The target is an OmpW family protein from unclassified Alphaproteobacteria.

Target sequence: MKKILLSAAVAALIPASAMAQDGMFKKSAGDILLRGRAVAVVPSEDADLTGAVTGNDMLSIDASVVPELDLTYFLTDNIAVEVIAAVTPHDVQGKKGTVNNADFGNVWLLPPTVTLQYHFDSIEQVAGISPYIGAGLNYTYFFAEDNWNQAVISDVDYGSSWGGALQAGVDIPLTANWALNLDVKKVWINSDVDVTLAGGAKVKADTDINPWLVGVGVGYKF

Starting binder, a 94-residue minibinder: SRKKMLKFMKDNLEFSLDFMKDYLKKHKDDDDEEIKELYKMVKADYKYTKEFLKEIKKEMKNDDDDAKELMYLFAIHLFLFMITVTFILAAAKR

Backbone model:
Amino acid sequence: MKKILLSAAVAALIPASAMAQDGMFKKSAGDILLRGRAVAVVPSEDADLTGAVTGNDMLSIDASVVPELDLTYFLTDNIAVEVIAAVTPHDVQGKKGTVNNADFGNVWLLPPTVTLQYHFDSIEQVAGISPYIGAGLNYTYFFAEDNWNQAVISDVDYGSSWGGALQAGVDIPLTANWALNLDVKKVWINSDVDVTLAGGAKVKADTDINPWLVGVGVGYKF
Amino acid sequence: SRKKMLKFMKDNLEFSLDFMKDYLKKHKDDDDEEIKELYKMVKADYKYTKEFLKEIKKEMKNDDDDAKELMYLFAIHLFLFMITVTFILAAAKR
Repeated sequence: MKKILLSAAVAALIPASAMAQDGMFKKSAGDILLRGRAVAVVPSEDADLTGAVTGNDMLSIDASVVPELDLTYFLTDNIAVEVIAAVTPHDVQGKKGTVNNADFGNVWLLPPTVTLQYHFDSIEQVAGISPYIGAGLNYTYFFAEDNWNQAVISDVDYGSSWGGALQAGVDIPLTANWALNLDVKKVWINSDVDVTLAGGAKVKADTDINPWLVGVGVGYKF
Repeated sequence: SRKKMLKFMKDNLEFSLDFMKDYLKKHKDDDDEEIKELYKMVKADYKYTKEFLKEIKKEMKNDDDDAKELMYLFAIHLFLFMITVTFILAAAKR
């Protein structure tokens, strides 16, 4: 445990030469931009149950706020590819009918997303901000399903998801290499959830998560 | 399930270790100052990822429970590895 935490301290020793450039923040072909964000992941959930319990829009999925790491590579001065990494925990509960207030536990999402982006030229009249839009693909792996009410539920299993993503954001230059970032994504994430009740009865949840990802962060351009 | 989760973590940590091991082998005696600094960073990440893999294997064997702590450690690993890959790519850009 202690030795693993030391890895974060070693990463903070990133060479100072990568941080000491003069000039303006300018996006150019071949540039690499690394961003860290705090991201609110806000589901637009709709889960339809079948089997031992039947009903539409039966589950609620809580939002979460997590750190996100973004690696962006510029193919041209205006076209870039972004890959994000994050893990997001979410609490799930019943929201109506037979399952109202039932505790379906929590689940962790690993939702890597790759987007292709167009970056507009910077707007000097507004602090040199550099807006962008993008679209891409998401794959979500669900893991660590846990902490359900064991008096009622014996197992919960989420299936993986493929979906699309749409994105808009802005970089706000601070120096030649540093920029603040604001980013919004809409990501389509759906899971077929298999729930086993304590008596062995089965429930299938066709779960739409489809979250908005709203982030604020800081980027460094190499 | 816990078993599925630990296997997923184990497989991902092994992938990360293989990637870093190949980098360390390829660049062990490189004289470029930037590459020498990057080598040190990759070696540190490799060392601590290897110890985390040992912890995961221990948890698979002993069936102890602190899934939340393991999730946080795994998230930290993903972020450190992404930073490592970023610096490898940035060095290759030059």

All structures and effects described here were computed by a structure prediction model, not measured, and real binding may differ.

## Mutant 1

The first edits to the starting binder were A44→K + Y48→D + K93→R. In binder helix 2, A44 had no lasting contact and Y48 rested against target K3. In helix 3, K93 touched target G30, formed a salt bridge with D31 and hydrogen-bonded to the F222 backbone.

The edits were predicted to render the binder less potent at binding, and the starting design remained the parent. The mutant could not be placed reliably on the target. Trading an aromatic ring for a short, charged aspartate may have removed useful packing.

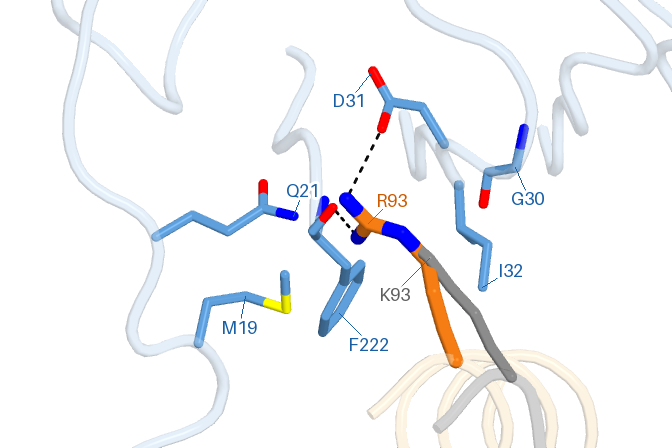
K93→R near target G30, D31 and F222, with the old side chain in gray, the new one in orange and target residues in blue. These views use one predicted model apiece and draw its polar contacts as dashes; a bond that most other predictions lack is treated as absent in the text.

## Mutant 2

M71→R + L80→A + K93→R all fell in helix 3. Binder M71 had lain against target W108, F143 and A144, L80 against S7, and K93 beside G30, D31 and F222.

This set was likely a large improvement in predicted binding, and it became the parent. R71 still touched target W108 and A144, adding a hydrogen bond to the A144 backbone and a salt bridge to D146. Binder A80 had no stable contact, R93 hydrogen-bonded to the G30 and F222 backbones, and the unedited K68 gained a hydrogen bond to target N147. Arginine can lie along an aromatic ring while its tip reaches an acid, which may have helped, but no edit was tested alone.

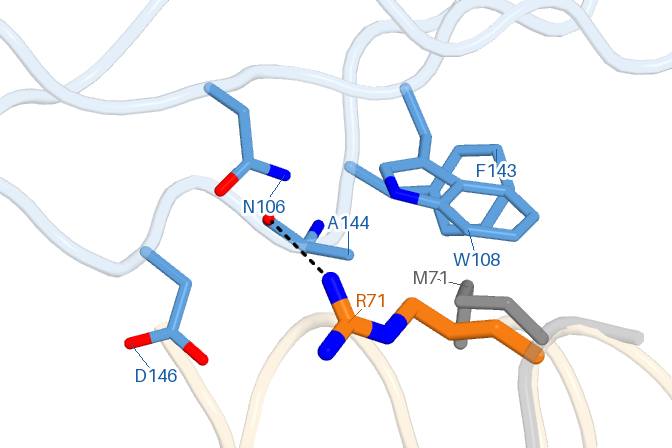
M71→R among target W108, F143, A144 and D146.

## Mutant 3

In K4→I + A44→T + F87→W, binder K4 in helix 1 had touched target Y141 and paired with D157. Binder A44 had grazed target A11, and F87 in helix 3 had sat against P15 and F222.

The predicted outcome was a strongly destabilized complex, with no dependable binding arrangement. Isoleucine cannot form a salt bridge, and tryptophan may have fitted poorly in the space phenylalanine filled.

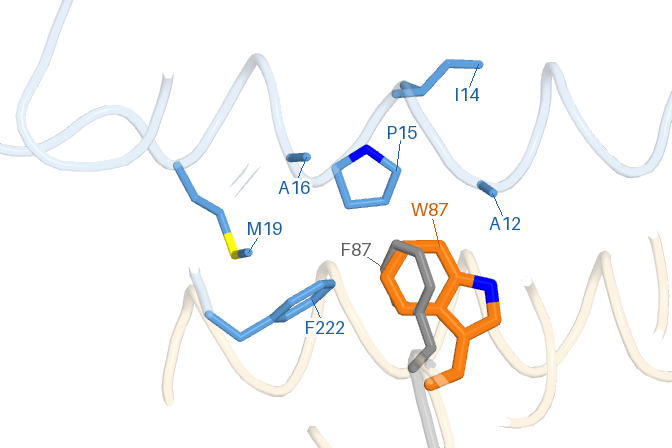
F87→W beside target I14, P15 and F222.

## Mutant 4

E34→D + K68→E + R71→M changed binder E34, which had no regular contact, and two neighbors in helix 3. K68 and R71 had both formed salt bridges with target D146. K68 had also hydrogen-bonded to N147, while R71 had touched W108 and A144.

For this mutant, predicted affinity fell far below the parent's. Its position on the target was uncertain. Both positive partners of D146 were gone, and one had become an acid, so repulsion from binder E68 was a plausible cause.

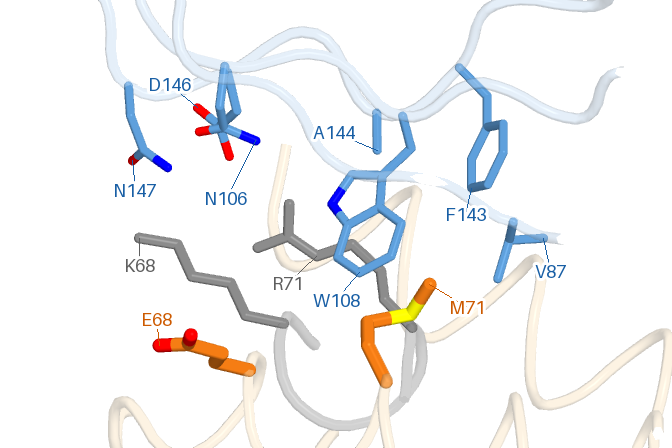
R71→M + K68→E near target W108, D146 and N147.

## Mutant 5

T86→W + F87→M + A90→V altered the far end of helix 3. All three binder residues had contacted target F222, with T86 also reaching L34 and L71, and F87 reaching P15.

Swapped into the parent, these edits severely impaired modelled binding and left no trustworthy complex. Two small side chains had grown and a flat ring had become a flexible chain, which probably spoiled the fit around F222.

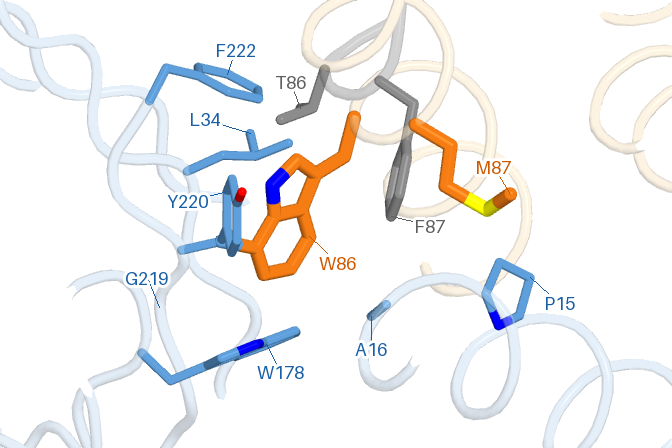
T86→W + F87→M near target P15, L34 and F222.

## Mutant 6

Next came F8→N + M9→L + K68→T. In binder helix 1, F8 had rested on target L110 and Y141, and M9 on F143. Binder K68 had engaged target D146 and N147.

Carrying these edits, the binder was greatly impaired in predicted binding relative to the parent. No clear placement emerged. Small, polar asparagine seemed a poor match for a hydrophobic patch, although threonine also gave up the charge at position 68.

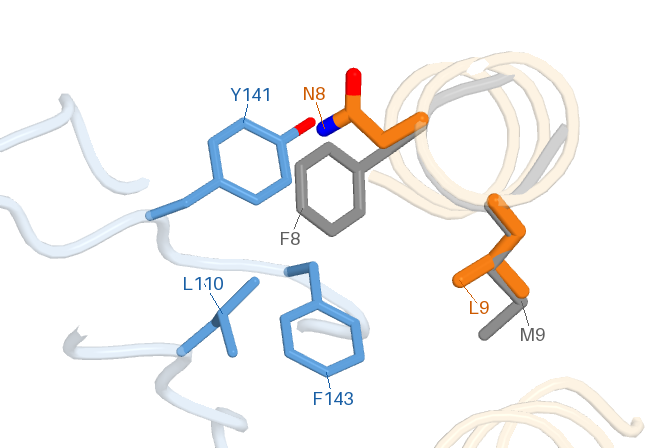
F8→N + M9→L laid onto the parent's pose, near target L110, Y141 and F143.

## Mutant 7

F8→N + E37→I + E55→L again replaced the binder ring lying on target L110 and Y141. In helix 2, E37 had no persistent contact and E55 had touched target I4.

The edits rendered the binder far less potent in the prediction, and where it sat was unresolved. F8→N had now fared badly with different companions, which suggested, without proving, that the ring mattered.

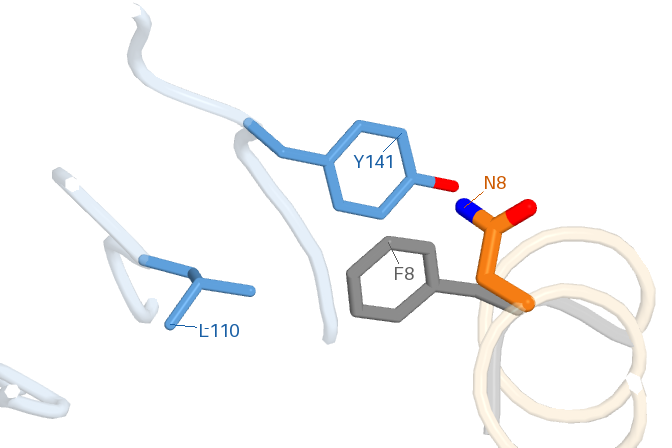
F8→N laid onto the parent's pose, beside target L110 and Y141.

## Mutant 8

In E51→K + R71→I + I83→F, binder E51 in helix 2 had contacted target I4. Binder R71 had spanned target W108, A144 and D146, and I83, midway along helix 3, had leaned on target L69.

This combination was likely a major setback for predicted binding. The complex was too uncertain to yield contacts. Branched isoleucine lacks the reach of arginine or methionine, and a rigid ring at position 83 may have crowded L69.

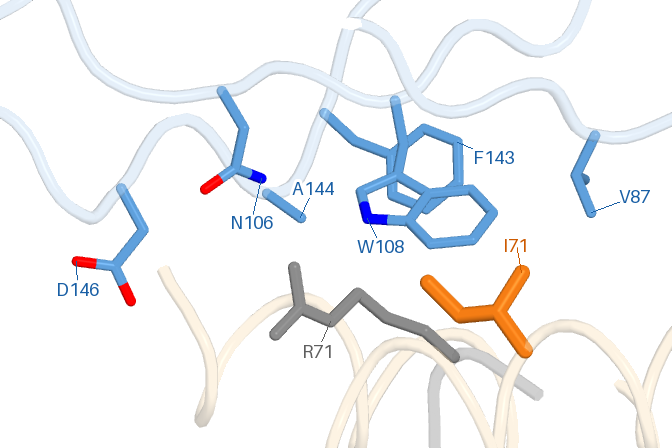
R71→I near target W108, A144 and D146.

## Mutant 9

A90→P + A91→M changed adjacent alanines near the binder's C-terminus. A90 had sat against target F222, whereas A91 had no consistent contact.

The computed outcome was a greatly destabilized complex with no well-defined geometry. Proline lacks the backbone NH needed for helical hydrogen bonding, so it probably distorted the end of helix 3 where it met F222.

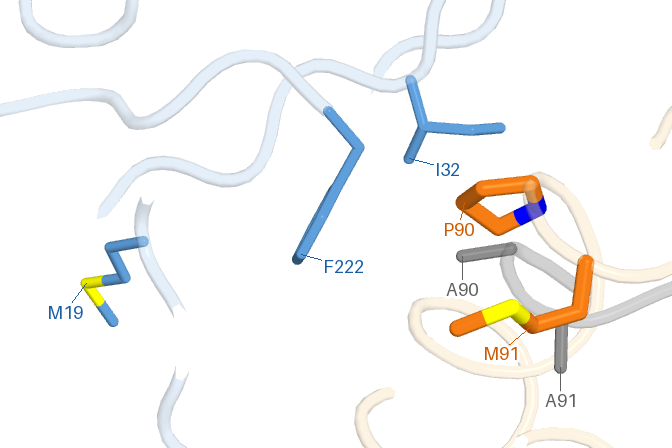
A90→P + A91→M near target M19, I32 and F222.

## Mutant 10

Y48→D + I83→V replaced the binder tyrosine that lay on A8, in the target's N-terminal helix, and the isoleucine that met L69, on a target strand.

Predicted affinity fell steeply relative to the parent, and no credible placement was found. Both edits removed nonpolar surface, and aspartate, as in mutant 1, may have been ill suited to the largely hydrophobic target helix.

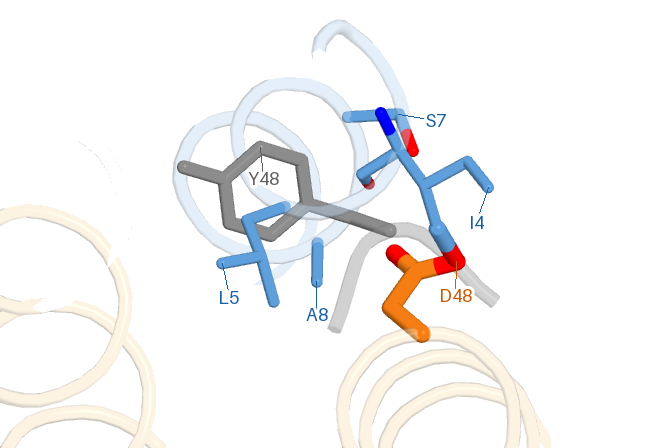
Y48→D alongside target I4, L5, S7 and A8.

## Mutant 11

With M41→L + E51→I + I83→F, the binder residues replaced were M41, which had brushed target A11, E51, which had touched I4, and I83, which had met L69.

Swapped into the parent, the edits sharply impaired predicted binding, leaving the binder's location in doubt. Both larger and smaller residues at position 83 had now appeared in poorer mutants, hinting at a close fit. However, both I83→F mutants also lost E51.

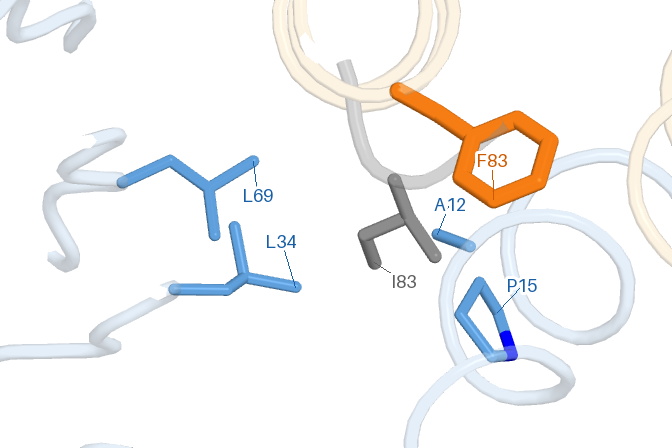
I83→F near target P15, L34 and L69.

## Mutant 12

F15→W + F79→Y exchanged two aromatic residues. Binder F15 in helix 1 had no sustained contact, while F79 in helix 3 had lain across target P67, L69 and A86.

Carrying this pair, the binder was improved in predicted binding, and it became the parent. Y79 kept the ring's contacts and added hydrogen bonds to the backbones of target P67 and V87. Binder W15 still had no sustained contact, and Y48 lost touch with target A8. Tyrosine's hydroxyl was the likelier source of the gain, adding polar anchoring without sacrificing packing, though W15 could have acted through the binder's fold.

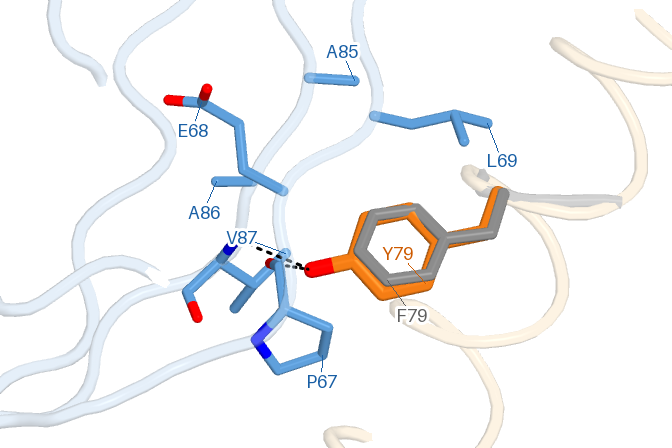
F79→Y among target P67, L69, A86 and V87.

## Mutant 13

In K4→S + F87→S + L89→F, binder K4 had formed a salt bridge with target D157. Binder F87 had nestled against target I14 and F222, and L89 had lightly touched I32 and L71.

These edits were expected to render the binder much less potent, and the bound arrangement could not be established. Serine at position 87 probably left a hydrophobic gap, while serine at position 4 offered neither lysine's length nor its charge.

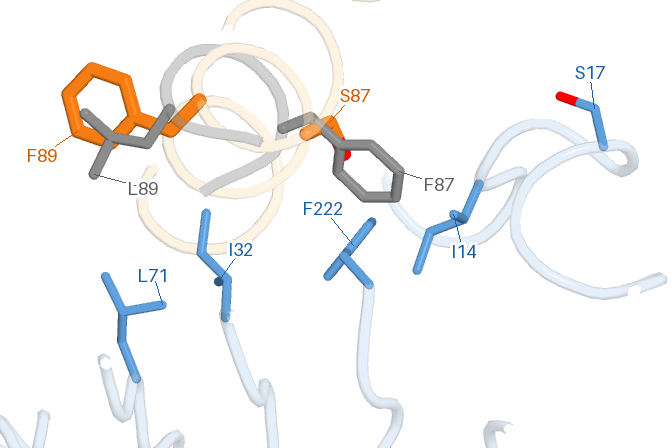
F87→S + L89→F near target I14, I32, L71 and F222.

## Mutant 14

R71→M + A80→L + R93→K restored three starting residues while retaining W15 and Y79. Binder R71 had contacted target W108, A144 and D146, and A80 had just reached V10. R93 had bonded to the G30 and F222 backbones and paired with D31.

The reversal was likely an improvement in predicted binding, and it became the parent. M71 lay on target W108 and F143, L80 met A8, and K93 held G30 and D31. Elsewhere, binder K68 gained contact with target W108 and F74 with L110, while M5 lost A144 and M9 lost F143. Added hydrophobic packing may have outweighed the lost polar bonds. Since the opposite edits had helped in mutant 2, their value apparently depended on the rest of the binder.

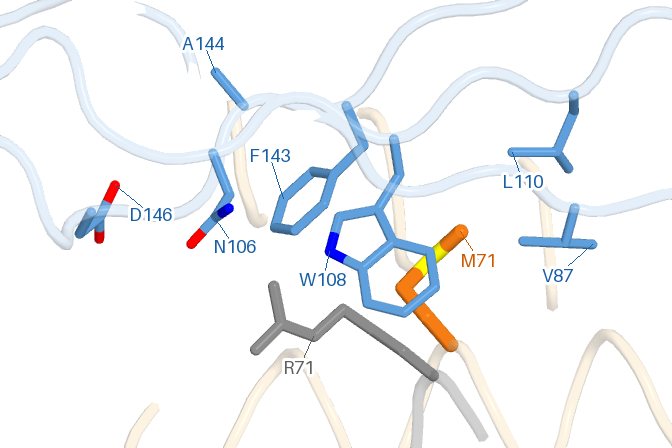
R71→M near target W108, F143, A144 and D146.

## Mutant 15

K4→R + F87→V changed both ends of the interface. Binder K4 had rested on target Y141, and F87 on I14 and F222.

The modelled outcome was a strongly destabilized complex. Binder R4 formed a salt bridge with target D157, but V87 only skimmed F222, and F74 lost contact with target L110. Valine was probably too small to bridge I14 and F222, and the salt bridge did not appear to compensate.

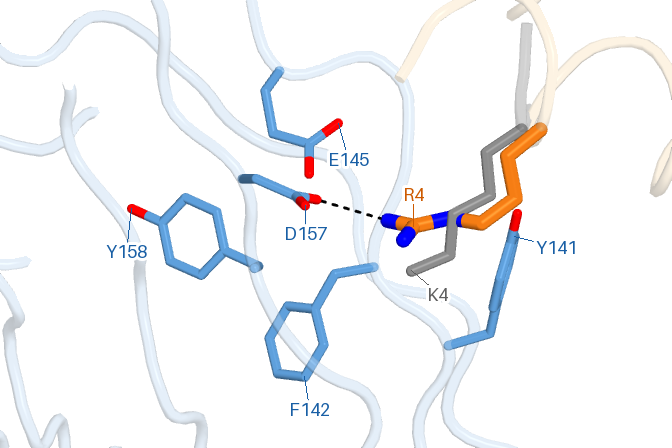
K4→R near target Y141, E145 and D157.

## Mutant 16

In Y48→I + F74→Y + M82→V, binder Y48 had touched target I4 and S7, and F74 had touched L110. Binder M82 had stretched over target L69, D70, L71, V83 and A85.

For this mutant, predicted affinity dropped far below the parent's. I48 kept only S7, Y74 had no stable contact, and V82 kept only L69. The binder shifted, bringing its E34, E37 and E69 against target M19, A18 and M1, respectively, and breaking the bridge from K93 to target D31. Short, branched valine probably could not cover the strand surface as methionine had, though all three edited positions lost contacts.

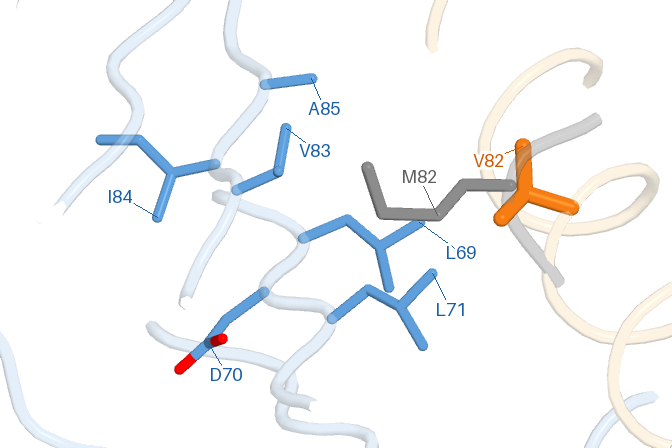
M82→V over target L69, D70, L71, V83 and A85.

## Mutant 17

In E51→V + Y72→F + F74→M, binder E51 had made glancing contact with target I4, while Y72 had lain on W108 and F74 on L110.

Swapped into the parent, these edits greatly impaired predicted binding, and no reliable complex formed in the model. Losing the ring at position 74 may have contributed, but the old contacts did not explain so large an effect.

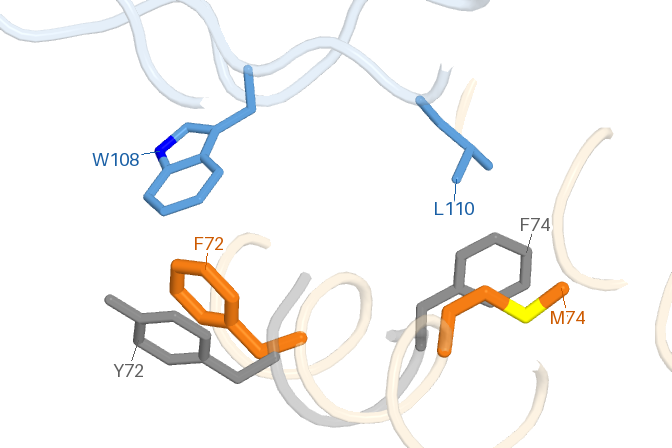
Y72→F + F74→M beside target W108 and L110.

## The best design and what the target favored

Mutant 14 was the best design overall. It differed from the start only by F15→W + F79→Y, yet had a confidently modelled interface and far better predicted binding.

Final binder sequence: SRKKMLKFMKDNLEWSLDFMKDYLKKHKDDDDEEIKELYKMVKADYKYTKEFLKEIKKEMKNDDDDAKELMYLFAIHLYLFMITVTFILAAAKR

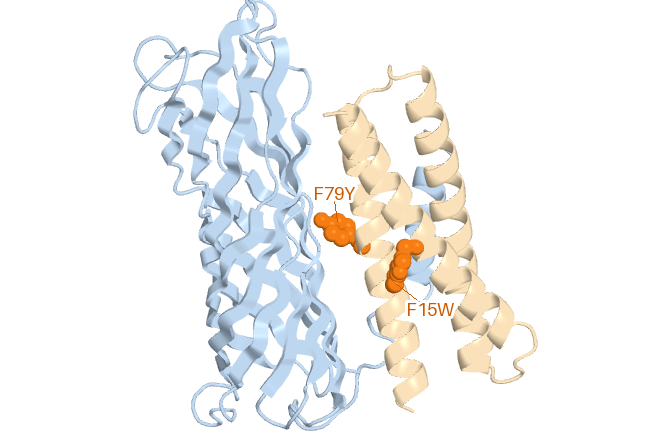
The whole final complex, with the target in pale blue, the binder in pale orange and side chains that differ from the start as orange spheres.

Because edits always came in groups, preferences at single positions remained inferences. The predictions favored a mostly hydrophobic helix 3 lying across the target's strands. At its center, binder Y79 supplied a ring for packing and a hydroxyl near the target P67 backbone, M82 supplied flexible reach, and I83 fitted against target L69. Toward its end, they favored small residues at binder 86 and 90 and phenylalanine at 87 around target F222, with a positive residue at 93 near D31.

On the target's W108, L110, Y141 and F143 patch, the predictions favored aromatic residues at binder 8, 72 and 74, lysines at 4 and 68, and a long side chain at 71, either methionine or arginine depending on context. Binder Y48, L73 and L80 provided nonpolar surface for the target's N-terminal helix.

The predictions disfavored mutants that shrank binder F8, Y48, M82 or F87, resized I83, enlarged T86, placed an acid at 68 near target D146, or put proline into helix 3. Overall, they favored preserving the hydrophobic fit and adding hydrogen bonds where these cost no packing.